How does a protein grip a surface where greasy side chains sit right beside charged ones? It has to cover the hydrocarbon without stranding the polar groups that water would otherwise satisfy. That is the problem on the thiamine biosynthesis protein ThiS, whose strands and loops mix valines and isoleucines with glutamates, histidines and an arginine. Our binder is a nanobody. Every structure and outcome here is computed, and none is measured.

The target is: MKLTINGQNMTFSNRIIHVDQLLKELDLKVKTVVVELNRHILTREDHDEAVLKDGDSLEIVHFVGGG

The starting nanobody is: QVQLQESGGGLVQAGGSLRLSCAASGTSISSYSTGWYRQAPGKEREFVATIFSSGGTYYADSVKGRFTISRDNAKNTVYLQMNSLKPEDTAVYYCAVVIFGGGFHYYWGQGTQVTVSS

Predicted complex (target, then binder):
Amino acid sequence: MKLTINGQNMTFSNRIIHVDQLLKELDLKVKTVVVELNRHILTREDHDEAVLKDGDSLEIVHFVGGG
Amino acid sequence: QVQLQESGGGLVQAGGSLRLSCAASGTSISSYSTGWYRQAPGKEREFVATIFSSGGTYYADSVKGRFTISRDNAKNTVYLQMNSLKPEDTAVYYCAVVIFGGGFHYYWGQGTQVTVSS
Repeated sequence: MKLTINGQNMTFSNRIIHVDQLLKELDLKVKTVVVELNRHILTREDHDEAVLKDGDSLEIVHFVGGG
Repeated sequence: QVQLQESGGGLVQAGGSLRLSCAASGTSISSYSTGWYRQAPGKEREFVATIFSSGGTYYADSVKGRFTISRDNAKNTVYLQMNSLKPEDTAVYYCAVVIFGGGFHYYWGQGTQVTVSS
């Protein structure tokens, strides 16, 4: 499955179905980030229900910036 | 290389307003999410607001309704309009651009001090 994440094209296993699974693959905790999927800003409750499709675009921003 | 420079900080009385600017070079802010963070003495840096590349915005609960993030792509600049300022808003304010490349990379400005007196 091909996704665009913060402007970069990435390939992931087709076993990843929901946004929360993608976040785990990226070593991210759901409570530490805000996610925009295809121009829609997700609530925390949406992460385990939002379905990823080939060609989807995501923007991920941390609540606490690195360093 | 990506460089960010904040400006517009200063001393203001409670209830007042300030507008922060974050001028970027070495990248186009229209391509990435840009946000504001703040750090008060003795506290961890905390999220304030972000503007996504799409133009969508997201705010911390503590600033909703008082702060507005915006962007001028022609000037490659992101703004934070801060209204109804409170002493608890006192902090160094940083802008950051997040770029994904082998991981999430945050490029930070040097910060601008905002001090709100009671």

Numbering runs sequentially along each chain, with no antibody scheme. Each design edits the best nanobody so far, the template, and is compared with it.

We begin in CDR3 with F100L, at a phenylalanine resting on the target's Q8 and M10. The design scores below the template, with no reliable placement on the target. Perhaps leucine, shorter and branched, cannot reach across that patch.

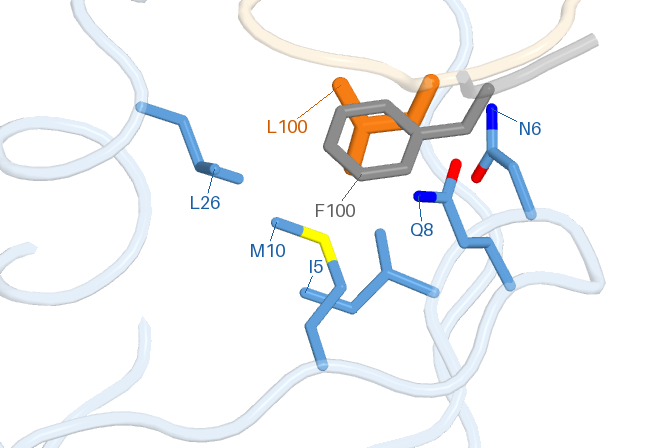
F100L near target N6, Q8 and M10, with the old side chain gray, the new one orange and target residues blue. Dashes in these pictures mark polar contacts in a single prediction; a bond that most other predictions lack is treated as absent in the text.

Next come S53T and Y106E. The CDR2 serine hydrogen-bonds to target E59, while the CDR3 tyrosine lies against target H62 and hydrogen-bonds to its side chain and backbone. The modelled interaction gets weaker, and the pose is uncertain. Losing the ring is a plausible cause, but the edits are not separated.

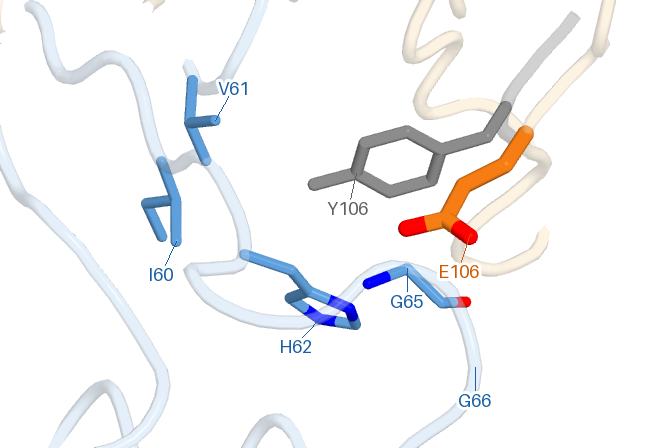
Y106E beside target V61, H62 and G65.

G101S changes a CDR3 glycine that only grazes target Q8. The design scores level with the template, which we keep. Serine grazes Q8 too, apparently adding little.

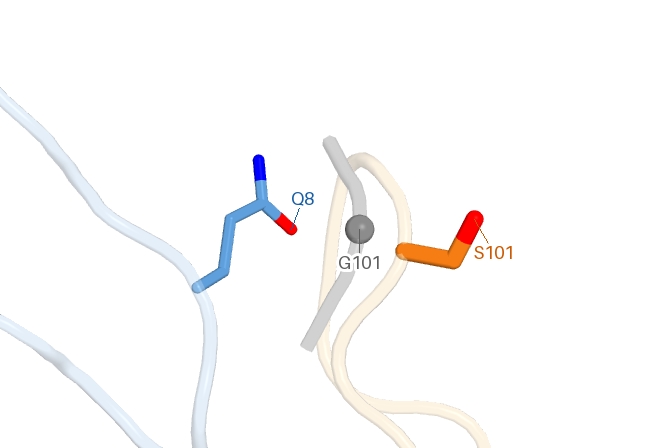
G101S beside target Q8.

Now we pair T50M with F104S. The CDR2 threonine just brushes target V61, whereas the CDR3 phenylalanine nestles among target I5, N6, L28, I60 and H62. The pair is predicted to destabilize the complex severely, leaving no dependable pose. Serine would leave that largely hydrophobic hollow unfilled, though methionine may also crowd its neighbors.

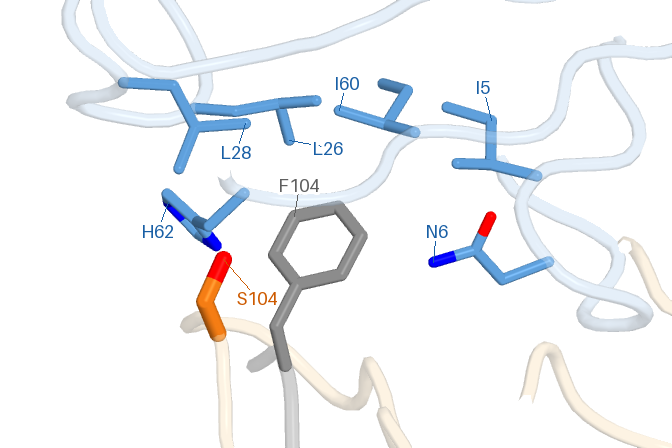
F104S among target I5, N6, L28, I60 and H62.

V98Y and F100N both fall in CDR3. The valine lightly touches target N6, I60 and V61, and the phenylalanine covers Q8 and M10. This design scores below the template and cannot be placed with confidence. Tyrosine may be too bulky, or asparagine too short and polar.

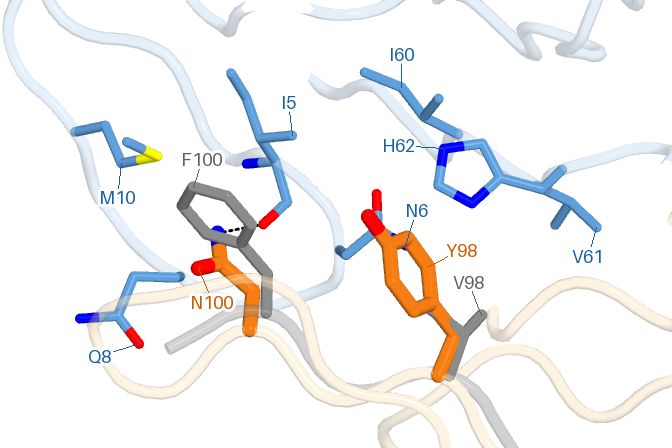
V98Y and F100N near target N6, Q8, M10, I60 and V61.

F52W takes us to a CDR2 ring that packs against target V34, E36, I41, E59 and V61. The modelled interaction weakens. Without a trustworthy pose, we can only infer that tryptophan is too large for the space.

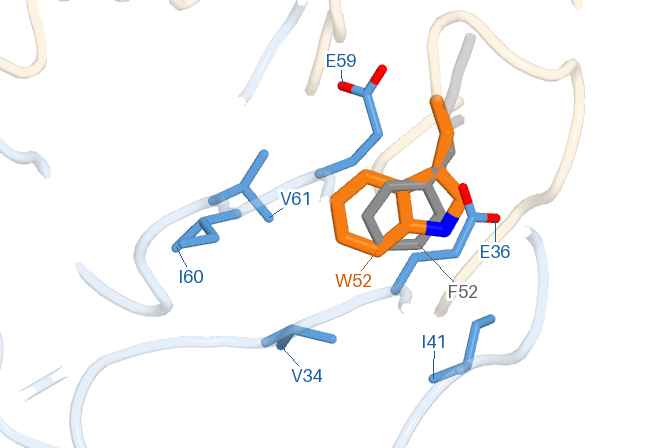
F52W among target V34, E36, I41, E59 and V61.

Y58L replaces another CDR2 ring, this one lying on target V34, I41 and F63. The edit is predicted to destabilize the complex, and the pose becomes doubtful. Leucine is hydrophobic, but probably lacks the broad, flat face that covers this patch.

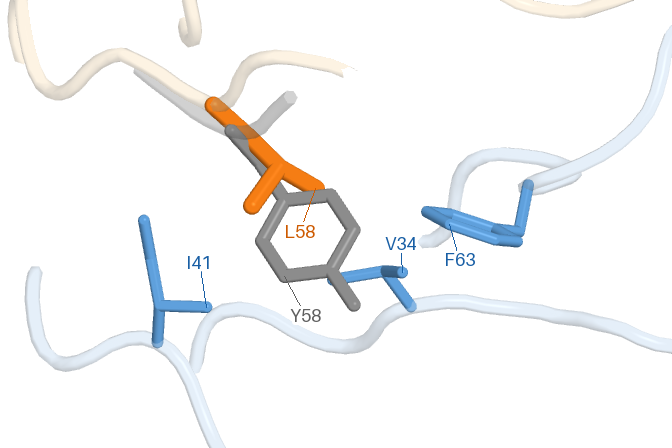
Y58L beside target V34, I41 and F63.

With F52I we return to the ring between the target's valines, I41 and glutamates. The design scores far below the template, with no convincing pose. Since both larger and smaller hydrophobic residues fare worse, shape seems to matter as much as greasiness.

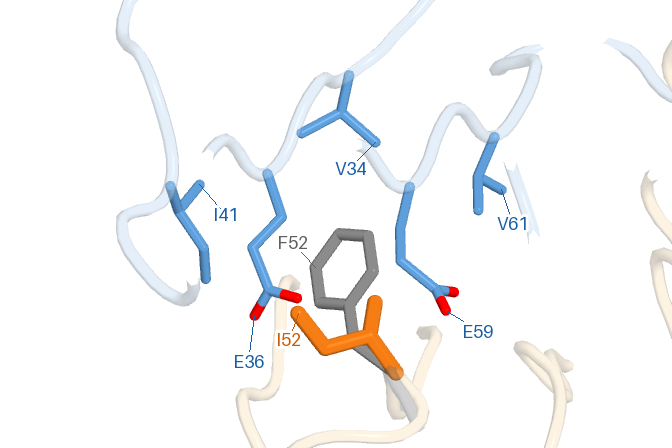
F52I, overlaid on the template's pose, among target V34, E36, I41, E59 and V61.

Y58F removes the hydroxyl from the tyrosine on target V34, I41 and F63. The modelled interaction is essentially unchanged, and the template stays. Phenylalanine keeps the same partners, so, set beside leucine, it suggests that the ring does the work.

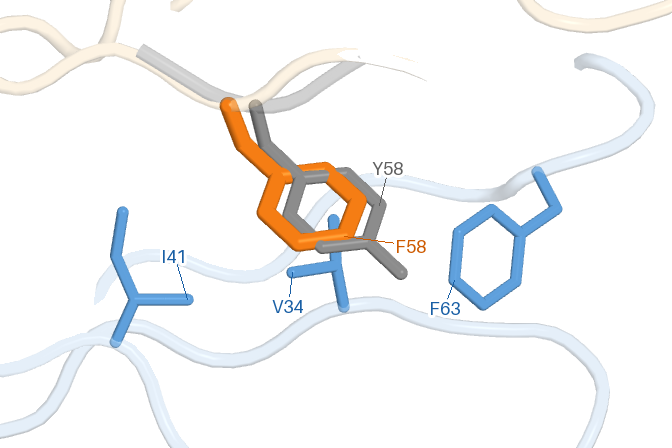
Y58F against target V34, I41 and F63.

Then we have F52Y with S54R. The phenylalanine sits on the target's V34, I41 and V61, flanked by E36 and E59; the serine hydrogen-bonds to E36 and touches R39. The modelled interaction gets much weaker, and no pose is reliable. The added hydroxyl may not fit, or the new arginine may be repelled by target R39.

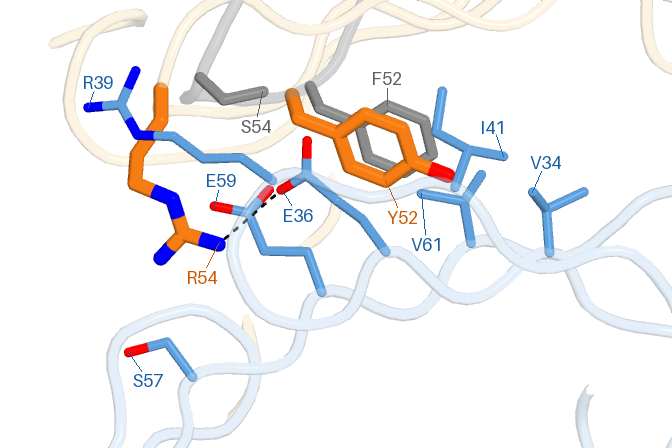
F52Y and S54R near target V34, E36, R39, I41 and E59.

Y106D alters only the tyrosine that packs against and hydrogen-bonds to target H62. It scores below the template and has no secure placement. As with glutamate earlier, a carboxylate seems a poor substitute, offering neither a ring nor a hydrogen-bond donor.

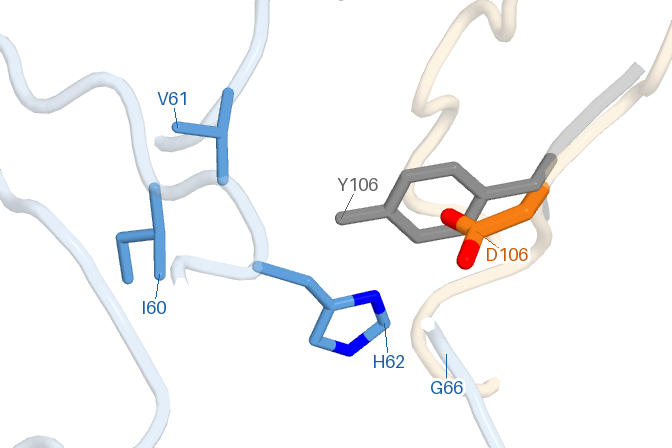
Y106D beside target V61 and H62.

Consider S33A with F100M. The CDR1 serine hydrogen-bonds to target E59, and the phenylalanine rests on Q8 and M10. Together they are predicted to stabilize the complex, and this becomes the template. Alanine bonds to E59 through its backbone, while methionine keeps Q8 and M10 and adds N6. A long, flexible chain may reach where leucine and asparagine could not, although neither edit earns the credit alone.

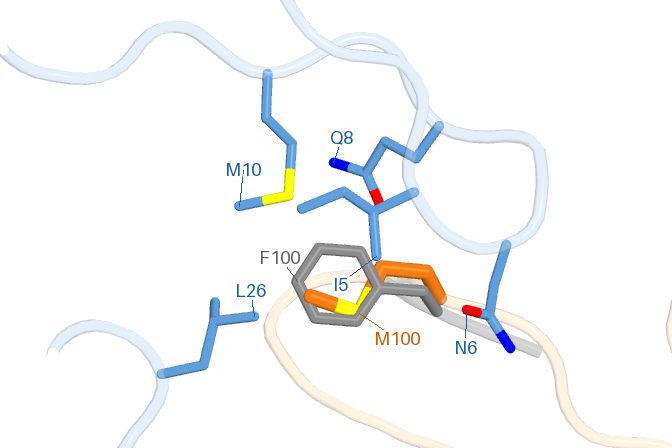
F100M near target N6, Q8 and M10.

On this template we try S54T, G56R, Y58F and F104T. Binder S54 bonds to target E36 and touches R39, G56 skims E36 and I41, Y58 covers V34, I41 and F63, and F104 fills the hollow by I5, L28 and I60. The design scores far lower, with no credible pose. Y58F was neutral alone, and suspicion falls on again shrinking F104, but the other edits could contribute.

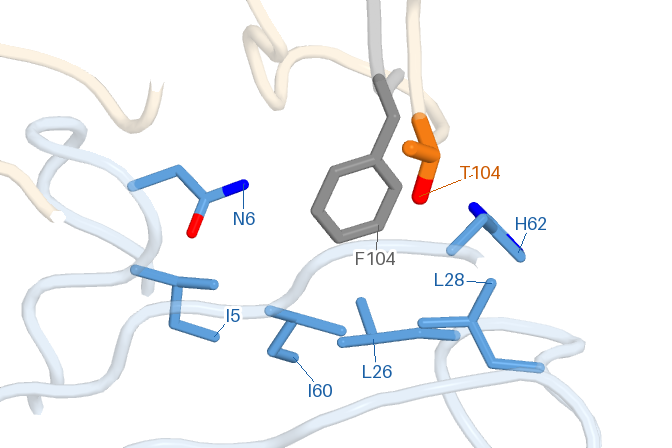
F104T among target I5, N6, L28, I60 and H62.

Another set combines G56Y, T57M, V98L and M100F. Binder G56 and T57 brush target I41, with G56 also near E36; V98 skims N6, I60 and V61; M100 lies on N6, Q8 and M10. The set is predicted to destabilize the complex greatly. Y56 packs against I41, L98 against V61, and F100 keeps methionine's partners, while M57 finds no steady contact. Elsewhere, binder F47 loses its backbone bond to target F63, binder Y37 leaves G65, and binder F104 leaves I5. Added bulk may be shifting the whole nanobody.

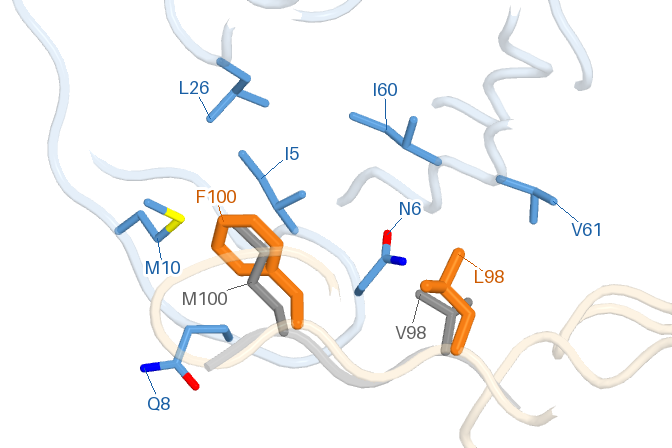
M100F and V98L near target N6, Q8, M10, I60 and V61.

G56N makes a single change at the CDR2 glycine that skims target E36 and I41. The modelled interaction gets stronger, and we carry the edit forward. Asparagine hydrogen-bonds to E36 and the backbone of R39, and packs against I41. Its compact amide probably suits this polar rim better than the arginine and tyrosine tried in combinations.

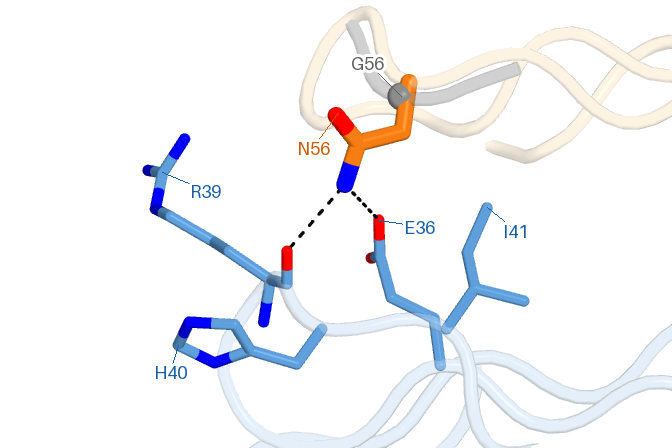
G56N beside target E36, R39 and I41.

Now take S53T, T57K, I99Q and G101S. Binder S53 bonds to target E59 through side chain and backbone, T57 grazes I41, I99 has no steady partner, and G101 makes a backbone bond to Q8. The design scores above the template and replaces it. Threonine keeps serine's bonds and adds packing on E59, K57 still only grazes I41, and Q99 stays unengaged. S101 merely brushes Q8, while binder A33 loses its bond to E59 and M100 its touch on N6. The extra methyl may help, which would point to Y106E in the earlier pairing, but these contacts do not clearly explain the gain.

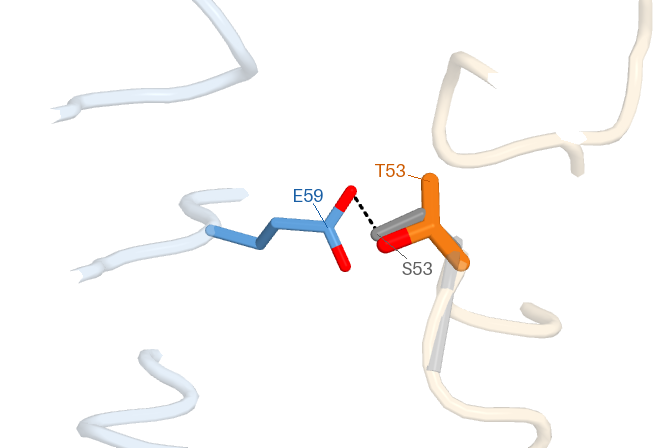
S53T beside target E59.

That design is the best overall. It carries S33A, S53T, G56N, T57K, I99Q, F100M and G101S, scores far above the start, and has a confidently predicted interface.

Its sequence is: QVQLQESGGGLVQAGGSLRLSCAASGTSISSYATGWYRQAPGKEREFVATIFTSGNKYYADSVKGRFTISRDNAKNTVYLQMNSLKPEDTAVYYCAVVQMSGGFHYYWGQGTQVTVSS

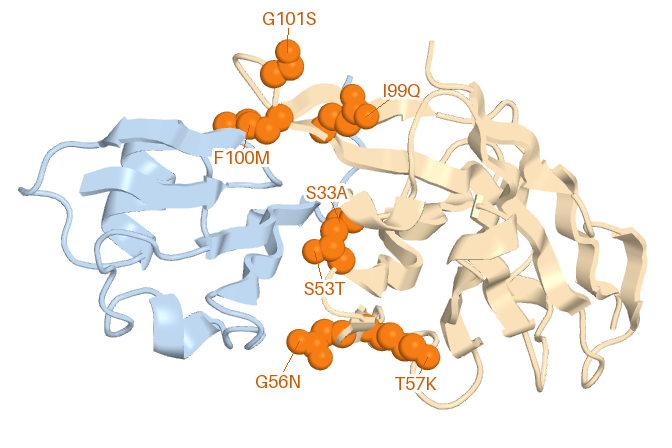
The final complex, with the target pale blue, the nanobody pale orange and side chains that differ from the start as orange spheres.

So what does ThiS want? The predictions favor aromatic rings on its hydrophobic patches: phenylalanine at binder 52 over target V34, I41 and V61, and tyrosine or phenylalanine at 58 against V34, I41 and F63. They favor keeping binder Y106 on target H62 and binder F104 in the hollow by I5, L28 and I60, though F104 was only changed in combinations. At binder 100, methionine or phenylalanine covers target Q8 and M10.

Around those rings they favor small hydrogen-bonding side chains: serine or threonine at binder 53 for target E59, serine at 54 for E36, and asparagine at 56 for E36 and the R39 backbone. The unedited framework residues Y37, F47 and W108 hold the target's stretch from H62 to G65.

The predictions disfavor resizing binder F52, leucine at 58 or 100, and acids at 106. Less certainly, they argue against small polar residues at 104 and added bulk at 54, 56 and 98.